The target was a putative restriction endonuclease domain-containing protein from an Acidobacteriota bacterium. Its site was a largely hydrophobic surface of helices, strands and loops, bordered by charged side chains.

Target sequence: MTTEPFRRLRKRINIISVGSATMRKRKKRKGNEPDSSFYVQSAALIGNRVDIDFEIDPPPDIAVEIDLHRDSISKFSIYAALGVGEVWRYDGDMLRIDLLEGEDYISANQSRALPILTGEILTNFLRHMREDENQALLEFDEWIQKQPA

Starting binder, a 65-residue miniprotein: MKEEEIKKIPASLISLLIIVAYKYKKGSPKTKEELIDFLKEQYKNSGIDEKYYEKEKKVLEKILA

Folding the sequences together gives this model.
């Protein structure tokens, strides 16, 4: 029997692309759905900022930040204003999960959107991907198949 | 951390998220083509222009090869 978070996953999931999608202002056009897409990159790889369109609706479920330089400008206030419920911050080694509670993000061990995932699981996966990509994917797939539905 | 390693982090996380999503929709993916098609569907449903995921598609194909 599926749990409530997994039922939401089946109904709707927005995959957050990190590094290939840009938060952009979208003009609504007759005959077109608004493109509701954005991603956040650290400044080190694709520039210092992402364009953020407060008219984007709906927001992604998870925003991923590559936080190598610990920018002084807090993107949390922007994400909170957009209603992004969960942020993953990667510092080059550790992945940390922050959950939106009211207007602020609080540190958490477990993903709210994908409760099967924790910061530790994500961290270990990324470390393993750096050593042996094929083995990391195979072991993760084997591990997740053993988890309850 | 080197620049080329940093560029792989998004694709690594997308691959993981596809595997997770596939488990709860269809079970484990059987081929990399199934993963790519699922990724295309997720990008389409999110409103992301197809051109923005071609880079991830290529990285995914390399990782899963």
């Amino acid at each position: 029997m599926t749990t409530e978070p997994f039922r939401r996953l089946r109904k709707r999931i927005n995959i957050i692309s990190v590094g290939s999608a840009t938060m952009r202002k979208r003009k609504k056009r007759k005959g077109n759905e608004p493109d509701s897409s954005f991603y956040v990159q650290s400044a080190a790889l694709i520039g210092n900022r992402v364009d953020i369109d407060f008219e984007i609706d709906p927001p992604p479920d998870i925003a991923v930040e590559i936080d190598l330089h610990r920018d002084s400008i807090s993107k949390f206030s922007i994400y909170a204003a957009l209603g992004v419920g969960e942020v993953w911050r990667y510092d080059g080694d550790m992945l940390r999960i922050d959950l939106l509670e009211g207007e602020d993000y609080i540190s958490a061990n477990q993903s709210r959107a994908l409760p099967i995932l924790t910061g530790e699981i994500l961290t270990n996966f990324l470390r393993h991907m750096r050593e042996d990509e094929n083995q990391a994917l195979l072991e993760f797939d084997e591990w997740i198949q053993k988890q309850p539905a | 951390m080197k620049e080329e390693e940093i560029k792989k982090i998004p694709a690594s996380l997308i691959s993981l998220l596809i595997i997770v999503a596939y488990k709860y929709k269809k079970g484990s993916p059987k081929t990399k083509e199934e993963l790519i098609d699922f990724l295309k569907e997720q990008y389409k449903n999110s409103g992301i222009d197809e051109k923005y995921y071609e880079k991830e598609k290529k990285v995914l194909e390399k990782i899963l090869a």

The binder's first helix lay along this surface, from the target's Ile66 and Tyr90, past Leu126 and Phe140, to Ile144. All structures and outcomes described here were computed, not measured. Each step altered the template, meaning the best design so far.

The first step combined L13A, I19S and S46L, and predicted binding trailed the template's by far. In the first helix, Leu13 had rested on target Leu95 and Leu126, and Ile19 on target Phe140 and Asp141; Ser46, in the second, only grazed the target. No reliable complex emerged. Lost hydrophobic surface was a plausible cause, though no single substitution could be blamed.

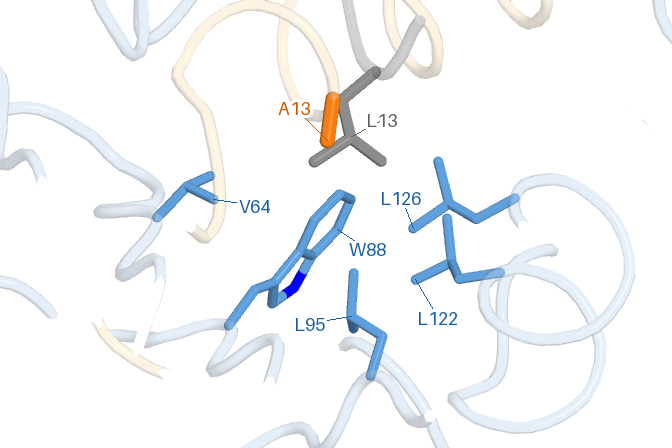
L13A near target Trp88, Leu95 and Leu126, with the old side chain gray, the new one orange and target residues blue. Throughout, dashed lines are the polar contacts of just the one model drawn; the text follows the consensus of the predictions, so the two can differ.

With S12G, the computed verdict was weaker binding. Ser12 had leaned on target Met129, which glycine only brushed, and the shifted binder lost the salt bridge from its Lys8 to target Glu133. Glycine's flexibility may also have loosened the helix.

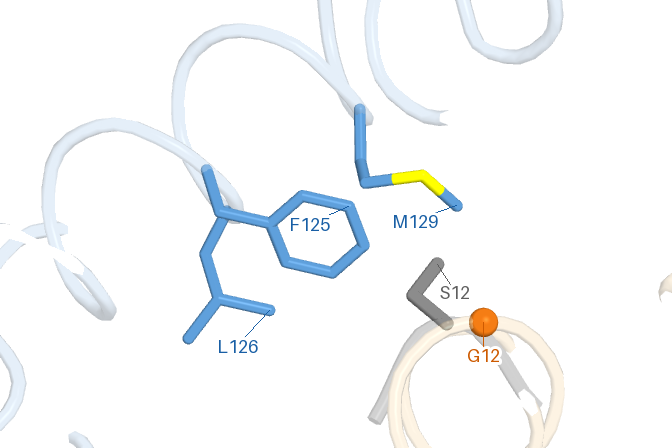
S12G beside target Phe125, Leu126 and Met129.

Together, K23F, Y43L and E56Q were predicted to make a far poorer binder. Lys23, ending the first helix, had hydrogen-bonded to the backbone of target Ile144 and Gln147, which phenylalanine's ring cannot do. Tyr43 and Glu56, in the other helices, had made little or no contact. Without a dependable pose, the effects could not be separated.

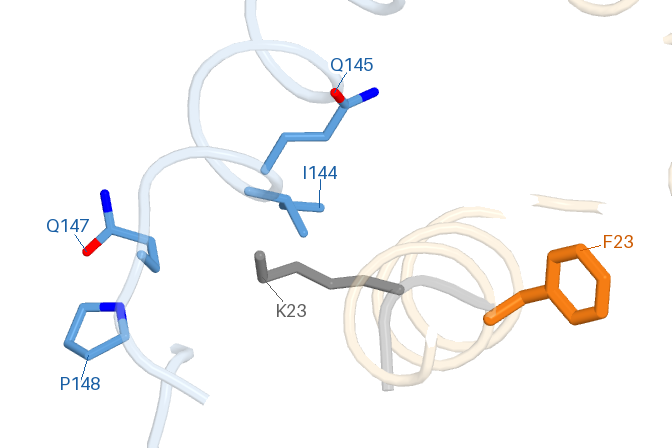
K23F near target Ile144, Gln145 and Gln147.

P10I likely favored complex formation, and the variant became the template. Pro10 had made no lasting contact, whereas isoleucine packed against target Ile66. The binder shifted, bringing its Met1 and Ile6 onto that same residue. The gain probably came from this hydrophobic cluster, perhaps helped by removing a proline from the helix.

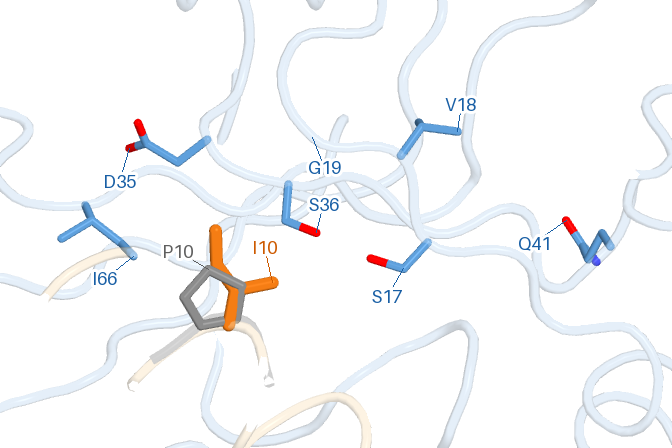
P10I near target Ser17, Val18 and Ile66.

With L16Y, modelled binding came out much weaker. Leu16 had sat mid-helix among target Leu117, Leu122, Phe125 and Phe140. The variant found no credible pose, suggesting that this nonpolar pocket could not house a larger ring bearing a hydroxyl.

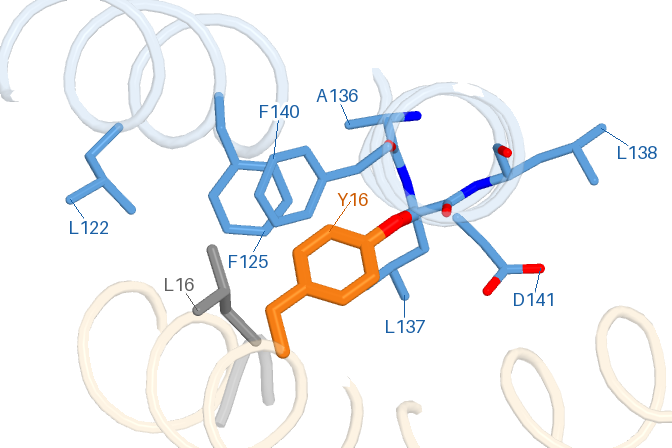
L16Y among target Leu122, Phe125 and Phe140.

Predicted binding by the G27P variant resembled the template's. Neither residue, in the loop after the first helix, held the target. A shift in pose traded some contacts for others, and glycine was retained.

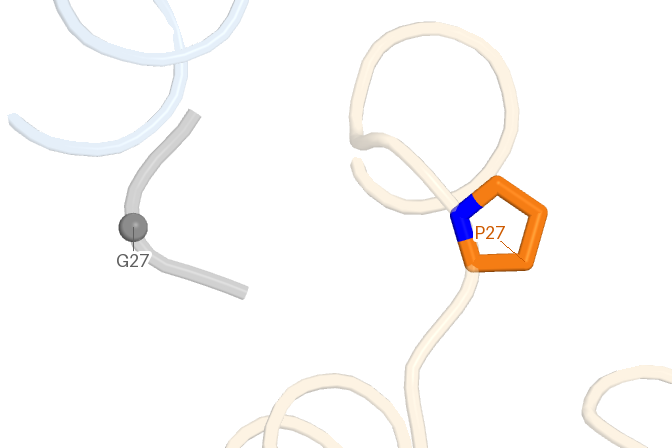
G27P, with no target residue near enough to draw.

For K23L, the computed verdict was a steep decline. Leucine offered a hydrocarbon surface but no amino group to replace lysine's bonds to the backbone of target Ile144 and Gln147. No trustworthy pose was found, and the position appeared to need a polar tip.

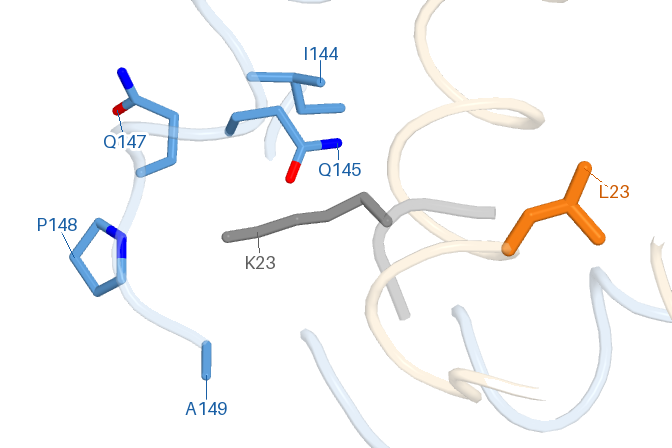
K23L near target Ile144, Gln147 and Pro148.

Y24L was predicted to leave the binder much poorer than the template. Just beyond the first helix, Tyr24 had spanned target Phe6, Leu9, Ile116 and Ala149. Leucine kept none of this packing and made only a backbone hydrogen bond to target Arg10. The broad ring had probably anchored this end of the binder.

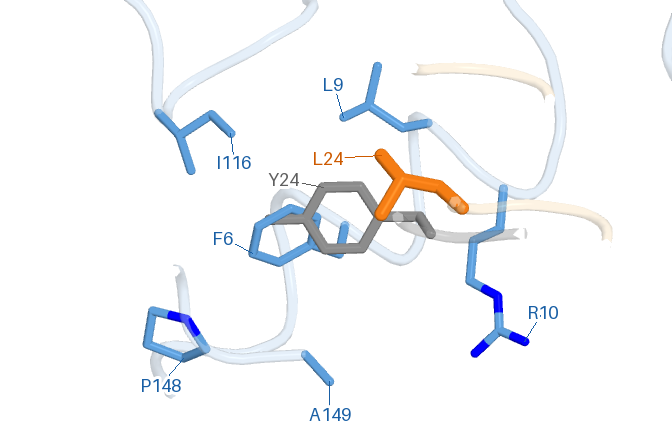
Y24L near target Phe6, Leu9, Arg10 and Ile116.

I19W likely disfavored complex formation to a large degree. Tryptophan touched the same target residues as isoleucine: Leu137, Phe140 and Asp141. The pose moved and the binder's Tyr24 left target Ala149, but the contacts did little to explain so large a loss.

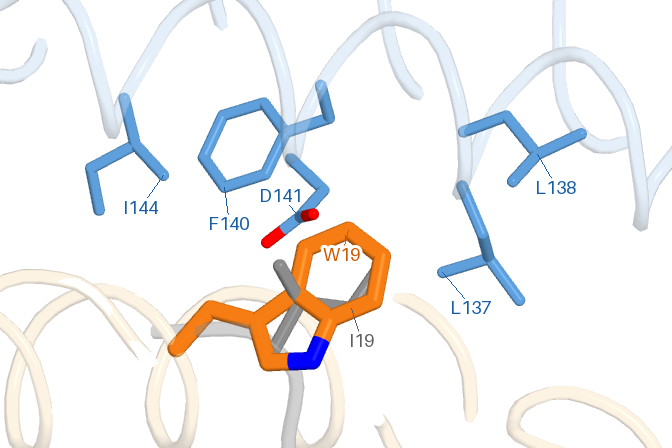
I19W against target Leu137, Phe140 and Asp141.

With Y24M, expected binding was far weaker. Methionine gave up the tyrosine's partners for target Leu114, and the displaced binder lost the contact between its Leu13 and target Leu95. As with leucine, hydrophobicity seemed no substitute for a flat aromatic face.

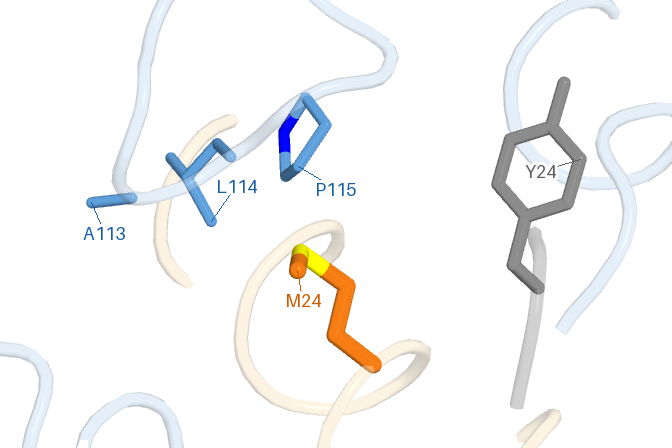
Y24M near target Leu114 and Pro115.

Predicted binding by the L16Q variant fell far short of the template's, and no convincing complex formed. Glutamine is close to leucine in size, but burying its amide beside target Leu122, Phe125 and Phe140 would presumably have cost hydration with little in return.

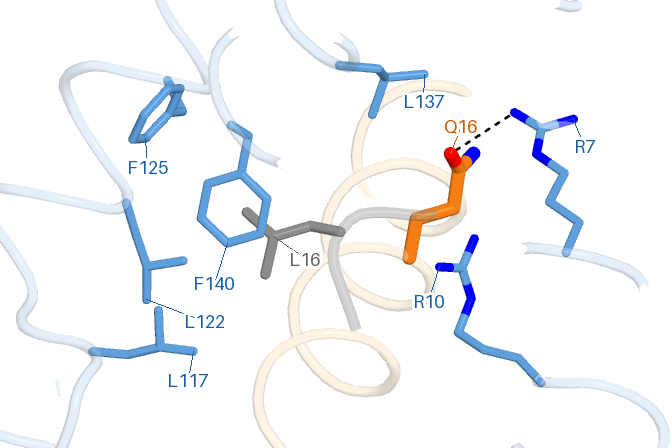
L16Q among target Leu117, Leu122, Phe125 and Phe140.

For S12D, E41G and K55R together, the computed verdict was little change, and the template stood. Asp12 kept serine's contact with target Met129 but lay near the like charge of target Glu133. Arg55, in the third helix, turned a glancing contact into a salt bridge with that glutamate, while Gly41, in the second, hardly met the target. Repulsion and attraction may have cancelled.

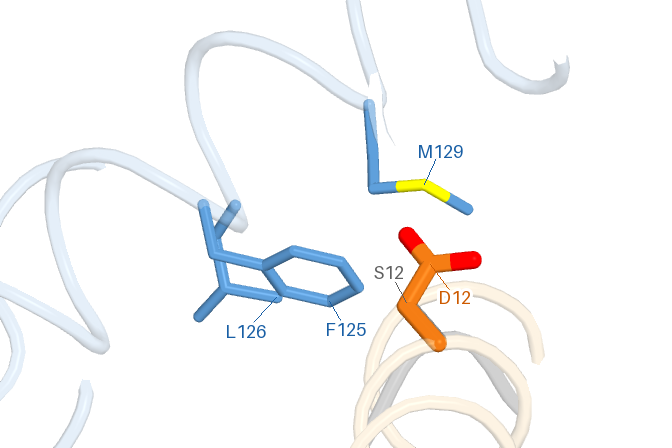
S12D beside target Phe125, Leu126 and Met129.

The combination of L13M, K23Y and G27W was predicted to give a poorer binder. It docked differently, with Met13 leaving target Val64 and Leu95 for Met129 and Glu133 while keeping Leu126. Tyr23 lost the lysine's contacts, and Trp27 merely skimmed target Gln145. The rearrangement obscured each substitution's share.

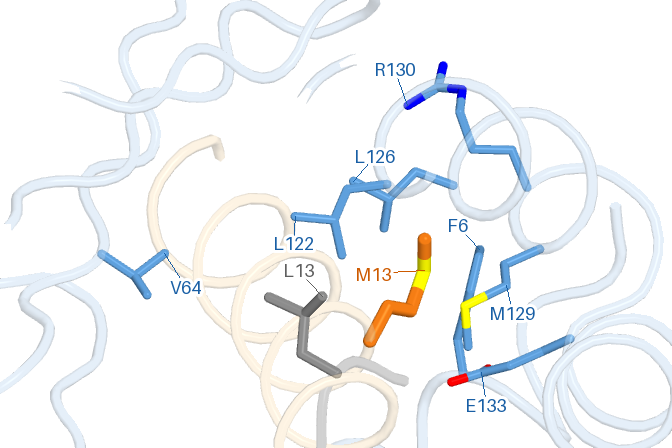
L13M near target Val64, Leu126, Met129 and Glu133.

Jointly, L17I, K30Y and S46Q likely favored complex formation strongly, and all three entered the template. In the first helix, Ile17 packed on target Ile15 and Trp88, where leucine had met Phe38. Tyr30 reached target Leu9 from a previously idle loop position, while Gln46 made no steady contact. The binder's Lys23 exchanged its backbone hydrogen bonds for a salt bridge to target Asp141. Broader hydrophobic packing probably helped, but no substitution was tested alone.

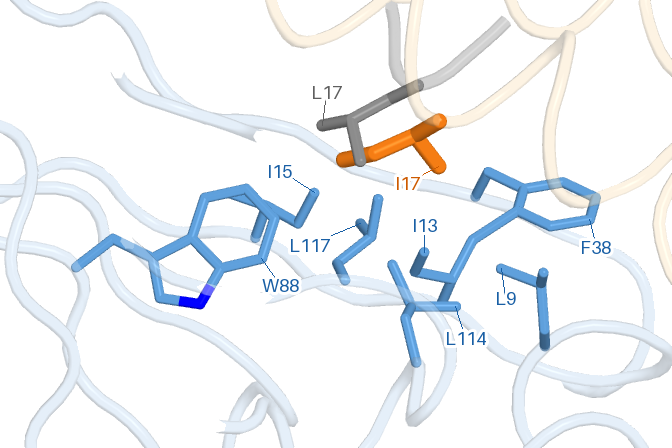
L17I near target Ile15, Phe38 and Trp88.

With V20Y, modelled binding came out stronger, and the substitution was kept. Valine had touched target Leu117, Phe140 and Ile144. Tyrosine preserved those contacts, extended along the target loop from Leu114 to Ile116, and hydrogen-bonded to the backbone of Pro115. The site evidently had room for a ring and a partner for its hydroxyl.

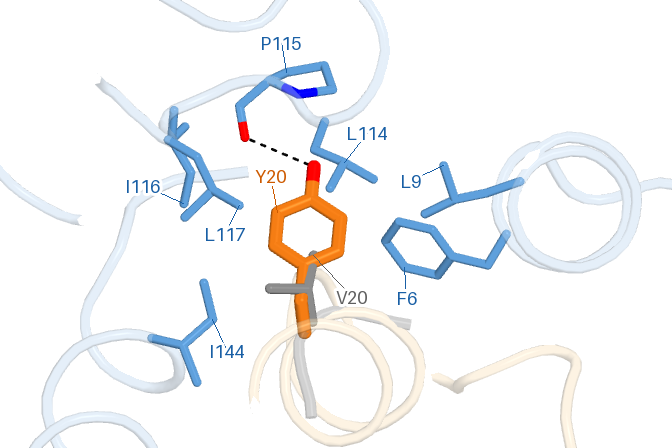
V20Y beside target Leu114, Pro115, Ile116 and Leu117.

Predicted binding by the L16W variant lagged far behind the template's. Leucine had still been nestled against target Leu122, Phe125 and Phe140, and tryptophan yielded no reliable pose. Taken with tyrosine and glutamine, this suggested a pocket selective for both modest size and nonpolar character.

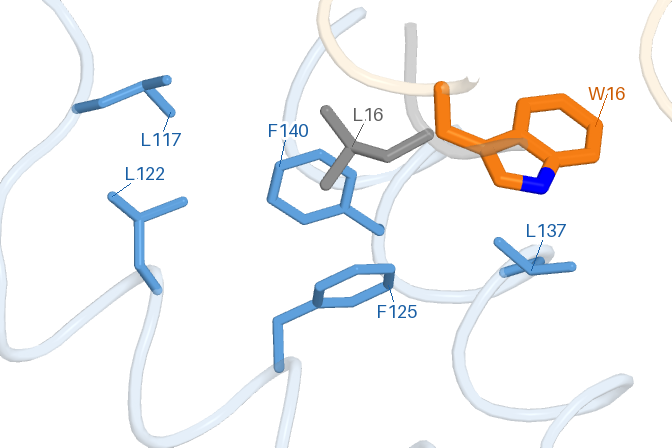
L16W among target Leu122, Phe125 and Phe140.

For I19F, the computed verdict was much weaker binding. Phenylalanine retained target Leu137, Phe140 and Asp141, but the binder shifted and its Ile63 lost Leu137. As with tryptophan, a ring may have been too bulky to let the helix settle, though the contacts did not establish this.

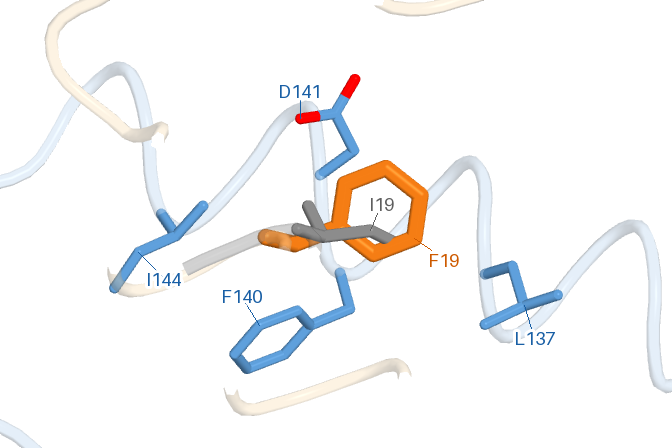
I19F against target Leu137, Phe140 and Asp141.

D37E was predicted to leave binding essentially unchanged and was not adopted. Neither acid, in the second helix, made steady contact with the target.

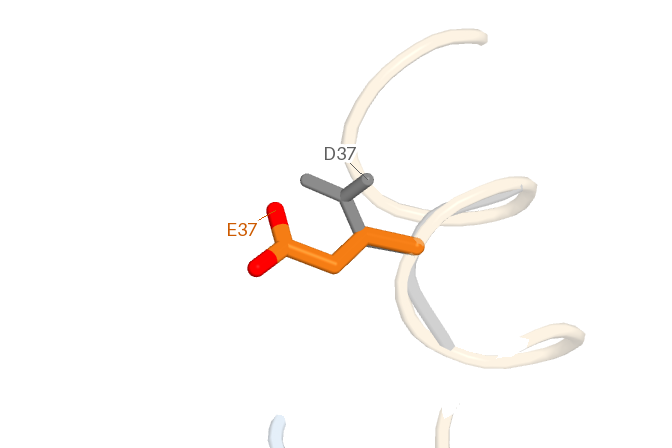
D37E, with no target residue within drawing range.

The best design carried P10I, L17I, V20Y, K30Y and S46Q. It had a confidently modelled interface and was predicted to bind far better than the starting binder.

Final binder: MKEEEIKKIIASLISLIIIYAYKYKKGSPYTKEELIDFLKEQYKNQGIDEKYYEKEKKVLEKILA

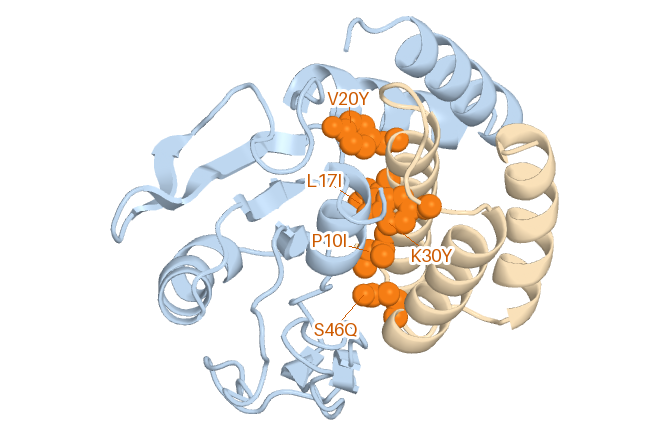
The final complex, with the target pale blue, the binder pale orange and the substituted side chains as orange spheres.

The predictions favored a binder whose first helix carried the interface on aliphatic side chains: isoleucine at 10 against target Ile66, leucine at 13 against Leu95 and Leu126, leucine at 16 against Leu122 and Phe125, and isoleucine at 19 against Leu137 and Phe140. Isoleucine at 17, facing target Trp88, also belonged to this set, though it was only tried in combination.

Aromatic residues were favored toward the helix's end and beyond. The binder's Tyr20 lay along the target's Pro115 loop and its Tyr24 on target Phe6 and Ile116; Tyr30, another jointly introduced residue, ended up packed and hydrogen-bonded to target Phe6 and Arg10. Lysine suited position 23, where its charged tip could meet target Asp141 or nearby backbone. The predictions argued against rings at 16 or 19, a polar group at 16, glycine at 12, a nonpolar residue at 23 and aliphatic replacements for Tyr24.